Designing a small helical binder for rubrerythrin

A surface that mixes oily and charged side chains is awkward to bind, because covering its nonpolar groups can also strip water from charges that then need new partners. The site on rubrerythrin from Actibacterium posed this problem, with leucine, valine, isoleucine and aromatic rings lying among several acids and an arginine.

Target sequence: MKNVEEFLVYAIRLEFDAAQRCDELAEVMESFDNKDCARLFRTLAKFARLHLEDAKNRGGFRDLPDWQTYDFKWPEGESPEAAEIWAADPMLAKVDALENALRSEKRSHDFYKHIRDTTTDPEIRALAREFVEEEAEHVAILEGWLRGEEVLPAA

Starting binder, a 92-residue miniprotein: RVDPSLLGDEDRARYDLAVVAHRLVLAIARRRYGHRHREAKDQLFQAFLAIVRAFRDGDADRFRAALRDFRDVLEENGFDEELDELERRIRQ

Folding the sequences together gives this model.
């Protein structure tokens, strides 16, 4: 990660892909009347959109690069959120959907944590730390839901 | 969840094919990552969404077109086992 602009482009792409995929998964679940999973994916899309807007706002007056898919060098060869495609089972049980969502949020958390722990740029480190904290909050919410708690963040 | 026992015969058949298409997407998504497979997985998922949307809208002509496109994506990307399974289920 070379600079703040590059970090923000990665964050924006990650959150945009997450929001888009979660909305698509919710649409699948709604089409098959899987209300529990539809609600879950709509909530996850909302989480991703809030984080996306935060990343865009931190971009402020910066000249962010206009990257294409091939410009990104993801640690696992693809965006952390791309692996969620396999959660599109119309018969998906709520507990399985929660476990899959938790794994995905942990991958996003680990992406930002790796940047925080390896960057030499103090500005990038500060931003990555904040994004790690936001992802950790989402992980905690999903862990609570998996335990049977219903706690939704304020909009 | 949709209760398949409440669907008419034609809606039930399309529901079953949409479920088959979804399971093929899952089988392919579980393969190891590679740039070629990543692009194919995204293409296939979008073709699957078109099937779901046509089913939701009750549009039989659009459903058949979307299913044909999904089949073509399987063929173009060399997913021969999945293509064979899809064609077998269409014949039923």
């Amino acid at each position: 990660m070379k600079n703040v602009e590059e970090f923000l482009v990665y964050a924006i792409r990650l959150e945009f892909d997450a929001a888009q995929r979660c909305d698509e998964l919710a649409e699948v679940m709604e089409s098959f009347d899987n209300k529990d999973c539809a609600r879950l994916f709509r909530t996850l899309a909302k989480f991703a959109r809030l984080h996306l807007e935060d990343a865009k706002n931190r971009g402020g007056f910066r000249d962010l690069p206009d990257w294409q898919t091939y410009d990104f060098k993801w640690p696992e060869g693809e965006s952390p959120e791309a692996a969620e495609i396999w959660a599109a089972d119309p018969m998906l049980a709520k507990v399985d959907a929660l476990e899959n969502a938790l794994r995905s949020e942990k991958r996003s958390h680990d992406f930002y944590k790796h940047i925080r722990d390896t960057t030499t740029d103090p500005e990038i480190r500060a931003l990555a730390r904040e994004f790690v904290e936001e992802e950790a909050e989402h992980v905690a919410i999903l862990e609570g839901w998996l335990r049977g708690e219903e706690v939704l963040p304020a909009a | 969840r949709v209760d398949p026992s409440l669907l008419g015969d034609e809606d039930r058949a399309r529901y079953d094919l949409a479920v088959v298409a979804h399971r093929l997407v899952l089988a392919i998504a579980r393969r190891r990552y590679g740039h070629r497979h990543r692009e194919a997985k995204d293409q296939l998922f979008q073709a699957f969404l078109a099937i779901v949307r046509a089913f939701r809208d009750g549009d039989a002509d659009r459903f058949r077109a979307a299913l044909r496109d999904f089949r073509d994506v399987l063929e173009e990307n060399g997913f021969d086992e999945e293509l064979d399974e899809l064609e077998r289920r269409i014949r039923q």

Nothing was tested at the bench; all structures and effects on binding were predicted by a model. Each step made substitutions in the template, meaning the best binder so far, and was compared with it.

Step 1 put arginine in place of Tyr33 and lysine in place of Arg56, and came out behind in the prediction. The binder's Tyr33, in a loop, had made no steady contact, whereas its Arg56, on helix 2, had formed a salt bridge with target Glu27. The variant could not be placed reliably, so the cause remained unclear. The starting design stayed as the template.

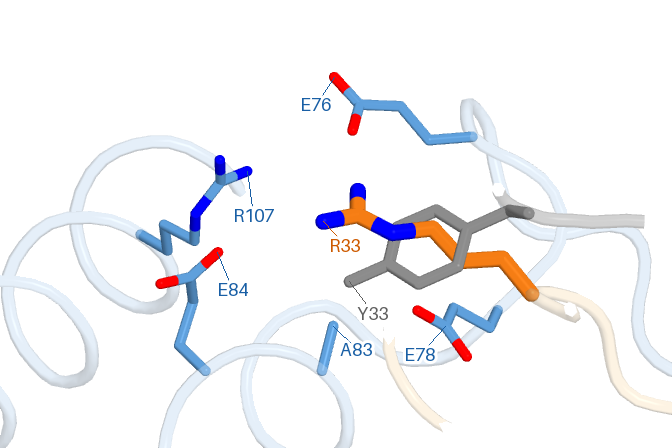
Arginine in place of Tyr33 near target Glu76, Glu78 and Glu84, with the old side chain gray, the new one orange and target residues blue. Dashes in these pictures mark polar contacts in a single prediction; the text follows the consensus of the predictions, so the two can differ.

In step 2, glutamine in place of Lys41 and asparagine in place of Phe55 gave a predicted gain. On binder helix 2, Lys41 had lacked a steady partner, and the glutamine grazed target Ile85 and Trp86. Position 55 gave up a faint contact with target Ser31, and the binder's Arg1 lost hydrogen bonds to the target backbone. These contacts did not explain the gain. Both substitutions entered the template.

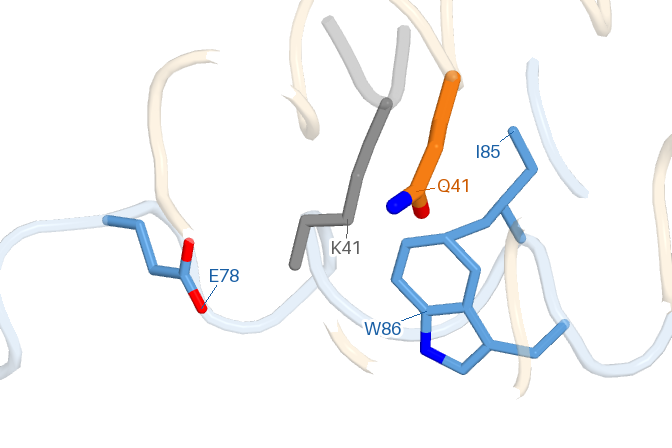
Glutamine in place of Lys41, with target Glu78, Ile85 and Trp86.

With leucine in place of Phe48 and tryptophan in place of Arg56, step 3 scored below the template in the prediction. The smaller leucine lost the ring's contact with target Val28. The tryptophan lay against target Ser31 but could not replace the salt bridge to Glu27. Either loss might have been responsible, and neither substitution was kept.

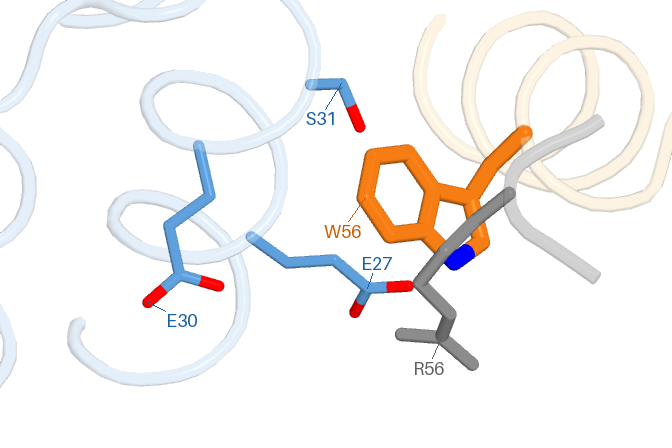
Tryptophan in place of Arg56, with target Glu27, Glu30 and Ser31.

Step 4 tried histidine in place of Phe45 alone, and predicted affinity fell. From binder helix 2, the phenylalanine had rested against target Glu24, Leu25, Val28 and Ile85. The variant had no dependable bound arrangement, but a smaller, more polar ring probably suited this largely oily patch less well. Phe45 stayed.

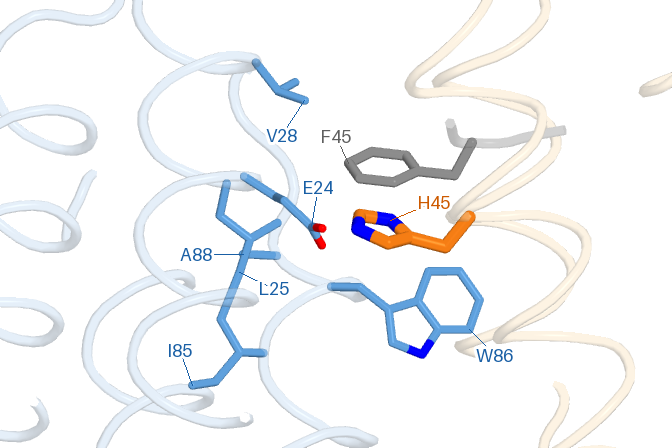
Histidine in place of Phe45, with target Glu24, Leu25, Val28 and Ile85.

Predicted affinity rose in step 5, with glutamate in place of Asp42. In the template, this helix 2 aspartate had only brushed target Arg21 and Ile85. Glutamate formed a salt bridge with Arg21, which also came against the binder's Phe45. The extra methylene probably brought the same charge within better reach. Glu42 was carried forward.

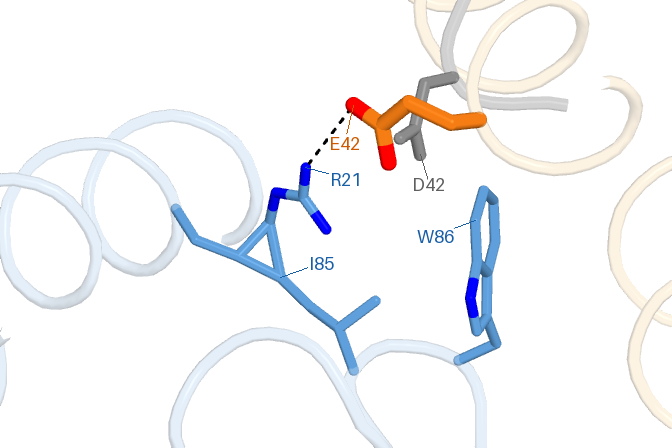
Glutamate in place of Asp42, with target Arg21, Ile85 and Trp86.

Step 6, alanine in place of Val19 and leucine in place of His22, came out ahead in the prediction. On binder helix 1, the alanine kept the valine's contact with target Phe32, while position 22 moved from target Pro90 to Ala88. The binder's Tyr15 gained a hydrogen bond to target Ser31, and its Arg23 and Phe45 reached target Asp89 and Ala88, respectively. Leucine plausibly suited these nonpolar neighbours, though neither substitution was tried alone. Both joined the template.

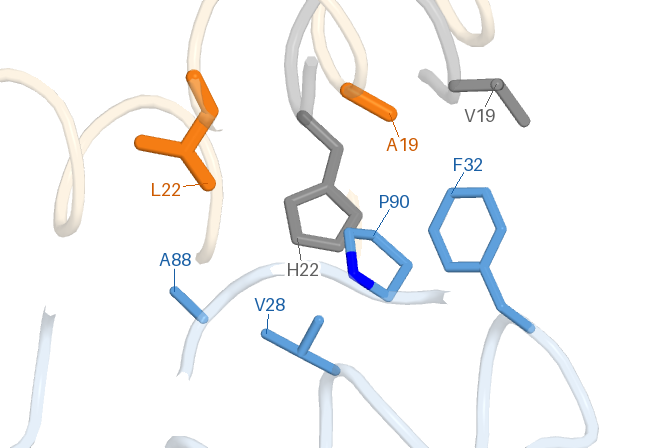
Leucine in place of His22 and alanine in place of Val19, with target Val28, Phe32, Ala88 and Pro90.

Valine in place of Ala29 and asparagine in place of Arg38 left predicted affinity about level in step 7. Position 29 lost a light touch on target Trp86, and position 38 lost its salt bridge with target Glu78. New contacts, from binder His35 to target Trp86 and binder His37 to target Ala82, may have compensated. The template was unchanged.

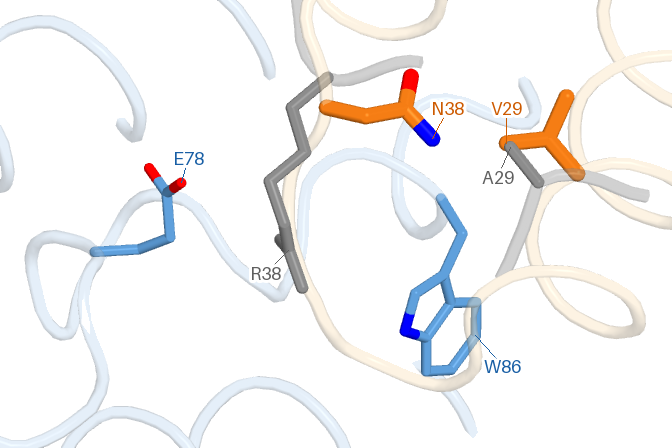
Asparagine in place of Arg38 and valine in place of Ala29, with target Glu78 and Trp86.

Step 8 brought tyrosine in place of Gln46 and alanine in place of Val52, for a predicted loss. The glutamine had skimmed target Arg21 and Glu24, and the tyrosine hydrogen-bonded to Glu24. However, the valine had covered target Glu27, Val28 and Ser31, while alanine reached only Val28. The lost coverage may have outweighed the new bond, and the pair was dropped.

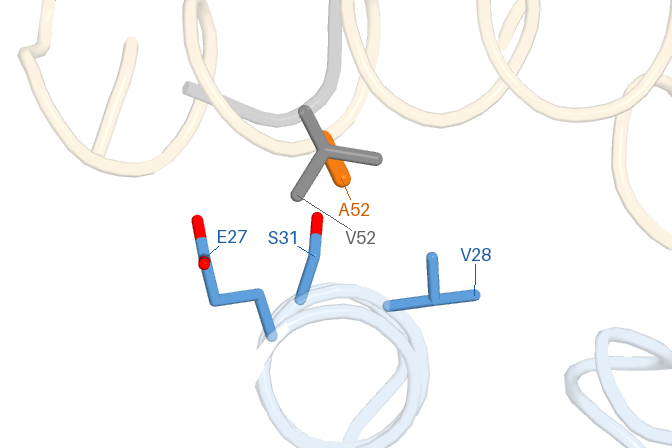
Alanine in place of Val52, with target Glu27, Val28 and Ser31.

In step 9, histidine in place of Leu26 and lysine in place of Phe48 came out far behind in the prediction. The binder's Leu26 had met target Ile85, and its Phe48 had lain against target Val28, Phe32 and Pro90. No trustworthy complex emerged. Polar or charged groups are costly to bury against such nonpolar partners, a likely reason for the loss. Both were discarded.

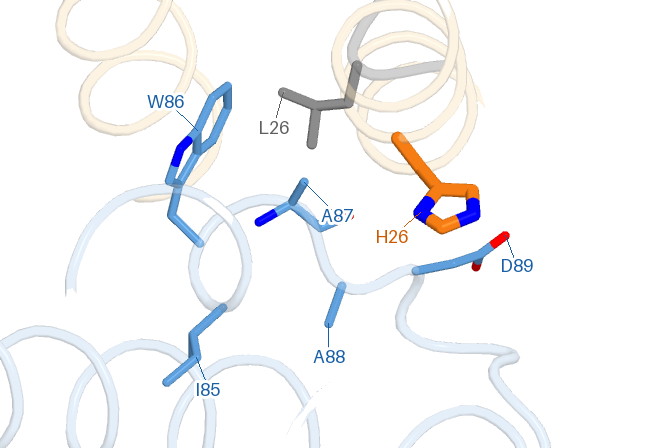
Histidine in place of Leu26, with target Ile85, Trp86 and Asp89.

Predicted affinity fell in step 10, with asparagine in place of Arg30 and isoleucine in place of Gln46. The helix 1 arginine had leaned on target Trp86, although close to the like charge of target Arg103. Asparagine removed that repulsion but hardly reached the ring, and isoleucine lost the glutamine's light contacts. The lost contacts may have mattered more than the relief, and the template stood.

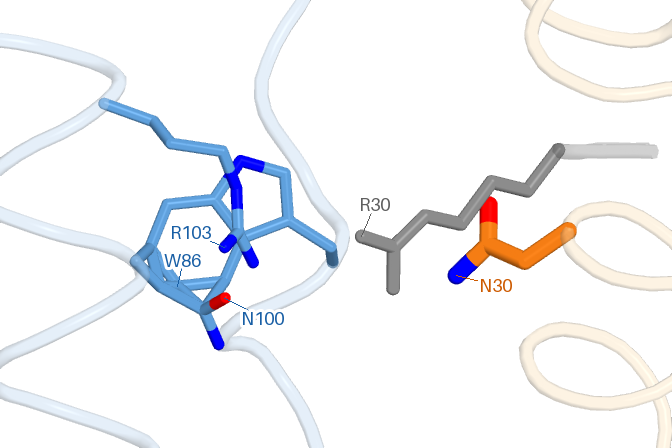
Asparagine in place of Arg30, with target Trp86, Asn100 and Arg103.

Step 11, glutamine in place of Arg1 and lysine in place of Leu49, produced a large predicted loss. The terminal arginine had hydrogen-bonded to the backbone of target Glu30 and Ser31, whereas glutamine rested on target Asp33. The helix 2 leucine had spanned target Glu24 and Glu27; lysine formed a salt bridge with Glu24 but left Glu27. The binder also shifted, blurring each substitution's share. Neither was retained.

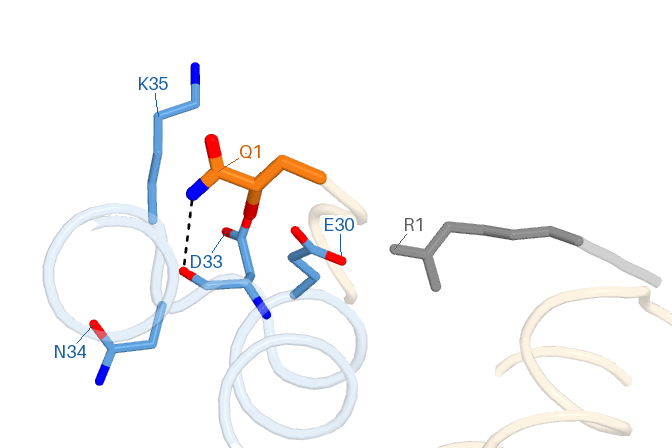
Glutamine in place of Arg1, with the old binder laid onto the new pose, near target Glu30, Asp33 and Lys35.

Methionine in place of Phe45 and leucine in place of Gln46 put step 12 far below the template in the prediction. The ring had contacted target Arg21, Glu24, Leu25, Val28, Ile85 and Ala88; methionine kept only Leu25 and Ile85. The leucine scarcely met target Glu24, and the binder moved. A flexible chain apparently could not stand in for a broad ring. The pair was set aside.

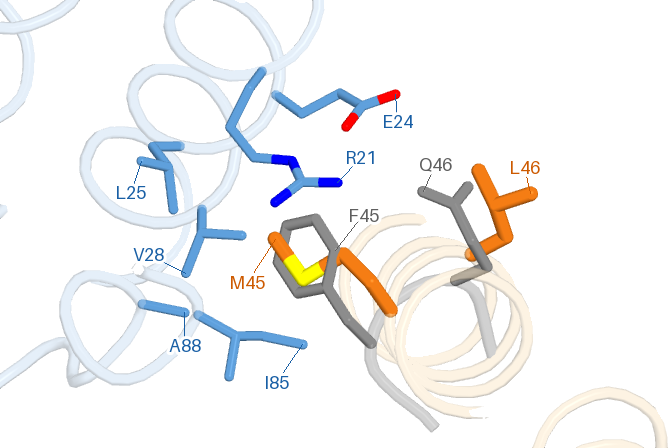
Methionine in place of Phe45 and leucine in place of Gln46, with target Arg21, Glu24, Leu25 and Ile85.

Step 13 used tryptophan in place of Gln41 and arginine in place of Leu49, and came out behind in the prediction. The glutamine had by then settled against target Trp86, but the tryptophan only grazed target Arg21. The arginine formed salt bridges with target Glu24 and Glu27, yet elsewhere the binder's Tyr15 lost its bond to target Ser31. Matching charges was not enough, and the template remained.

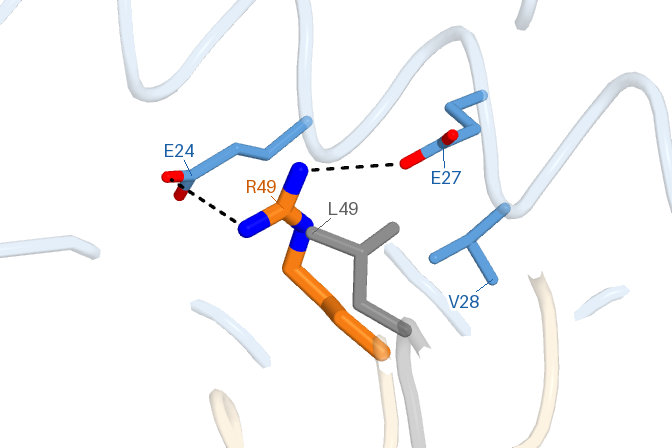
Arginine in place of Leu49, with target Glu24, Glu27 and Val28.

A large predicted loss followed in step 14 from glycine in place of Phe45 and leucine in place of Arg53. Glycine removed the ring altogether and tends to loosen helices, while leucine could not reproduce the arginine's salt bridge with target Glu27. Both probably hurt, though the variant's placement was too uncertain to say. Neither was kept.

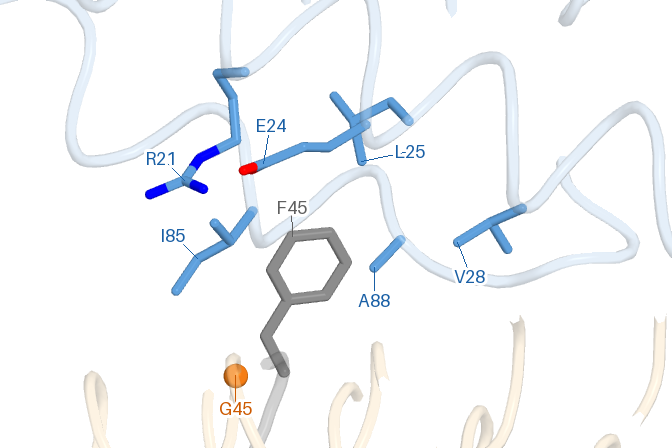
Glycine in place of Phe45, laid onto the earlier design's pose, with target Arg21, Leu25, Val28 and Ile85.

In step 15, with arginine in place of Ala29 and methionine in place of Phe45, predicted affinity fell steeply. The arginine lay against target Trp86, which the alanine had hardly reached, but methionine held none of the ring's contacts steadily, and the binder shifted. As in step 12, losing the ring was the likelier cause. Both were dropped.

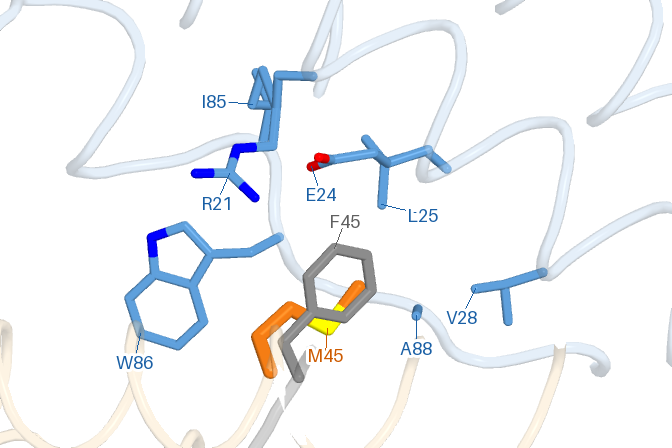
Methionine in place of Phe45, with target Leu25, Val28, Ile85 and Trp86.

Step 16, asparagine in place of Leu49 alone, came out far behind in the prediction. Where leucine had lain along target Glu24 and Glu27, asparagine only skimmed Glu24 and Val28. Together with the lysine and arginine variants, this suggested that the position favored a nonpolar side chain, perhaps to cover the glutamates' hydrocarbon stems. Leu49 stayed.

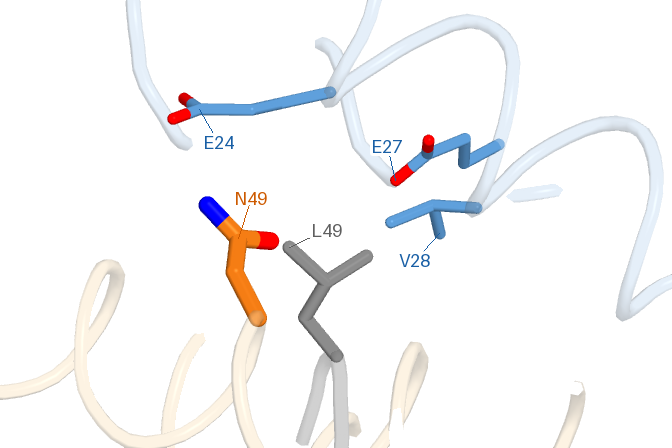
Asparagine in place of Leu49, with target Glu24, Glu27 and Val28.

Step 17 placed valine in place of Leu7 and proline in place of Asp11, and scored above the template in the prediction. Neither binder position, in the opening loop and helix 1 respectively, touched the target steadily before or after. Elsewhere, the binder's Leu22 gained target Phe32 and Pro90, while its Tyr15 lost the bond to target Ser31. Similar changes had accompanied losses, so the contacts left this gain unexplained. Both substitutions entered the template.

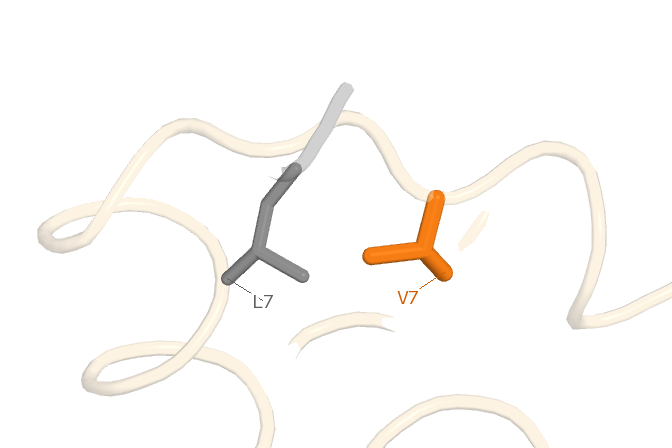
Valine in place of Leu7, with the old binder laid onto the new pose and no target residue near enough to draw.

Glutamine in place of Glu42 and glutamate in place of Phe45 gave a predicted loss in step 18. The glutamine lost the salt bridge to target Arg21, though it also removed a like charge near target Glu24. Glutamate at position 45 took over that bridge and hydrogen-bonded to target Trp86, but the ring's contacts with target Glu24 and Ile85 vanished and the binder shifted. Polar bonds seemingly could not replace that coverage, and neither substitution was kept.

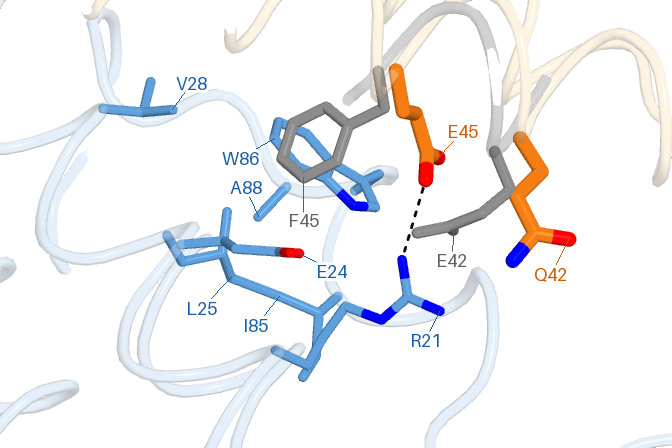
Glutamate in place of Phe45 and glutamine in place of Glu42, with target Arg21, Glu24, Ile85 and Trp86.

The best design was therefore the template from step 17, carrying Val7, Pro11, Ala19, Leu22, Gln41, Glu42 and Asn55. It came out far ahead of the start in the prediction, with a confidently modelled interface.

Final binder: RVDPSLVGDEPRARYDLAAVALRLVLAIARRRYGHRHREAQEQLFQAFLAIVRANRDGDADRFRAALRDFRDVLEENGFDEELDELERRIRQ

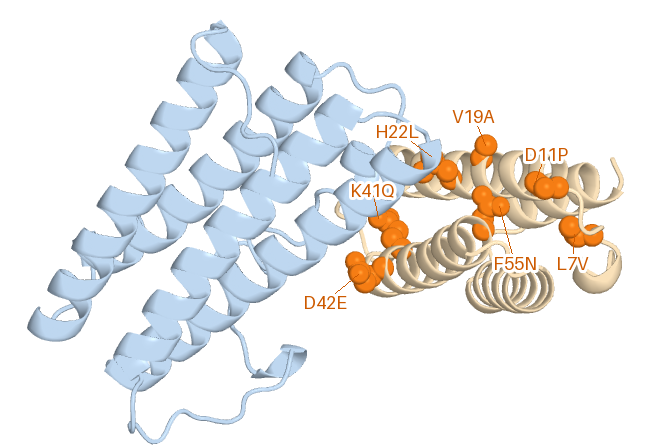
The whole final complex, with the target pale blue, the binder pale orange and side chains that differ from the start as orange spheres.

The predictions favored a nonpolar centre on binder helix 2, with phenylalanine at position 45 against target Arg21, Glu24 and Ile85, and leucine at 49 against target Glu24. Less directly, from paired substitutions, they favored binder Phe48 over target Val28, and helix 1 leucines at 22 and 26 against the target surface running from Phe32 to Trp86, Ala88 and Pro90.

Around that centre, they favored glutamate at binder position 42, long enough to reach target Arg21. Binder Arg53 and Arg56 paired with target Glu27, though neither was tested alone, and the bridge from binder Arg38 to target Glu78 appeared replaceable. The changes to avoid, by these predictions, were shrinking the central side chains or making them polar or charged, even when that offered a new salt bridge.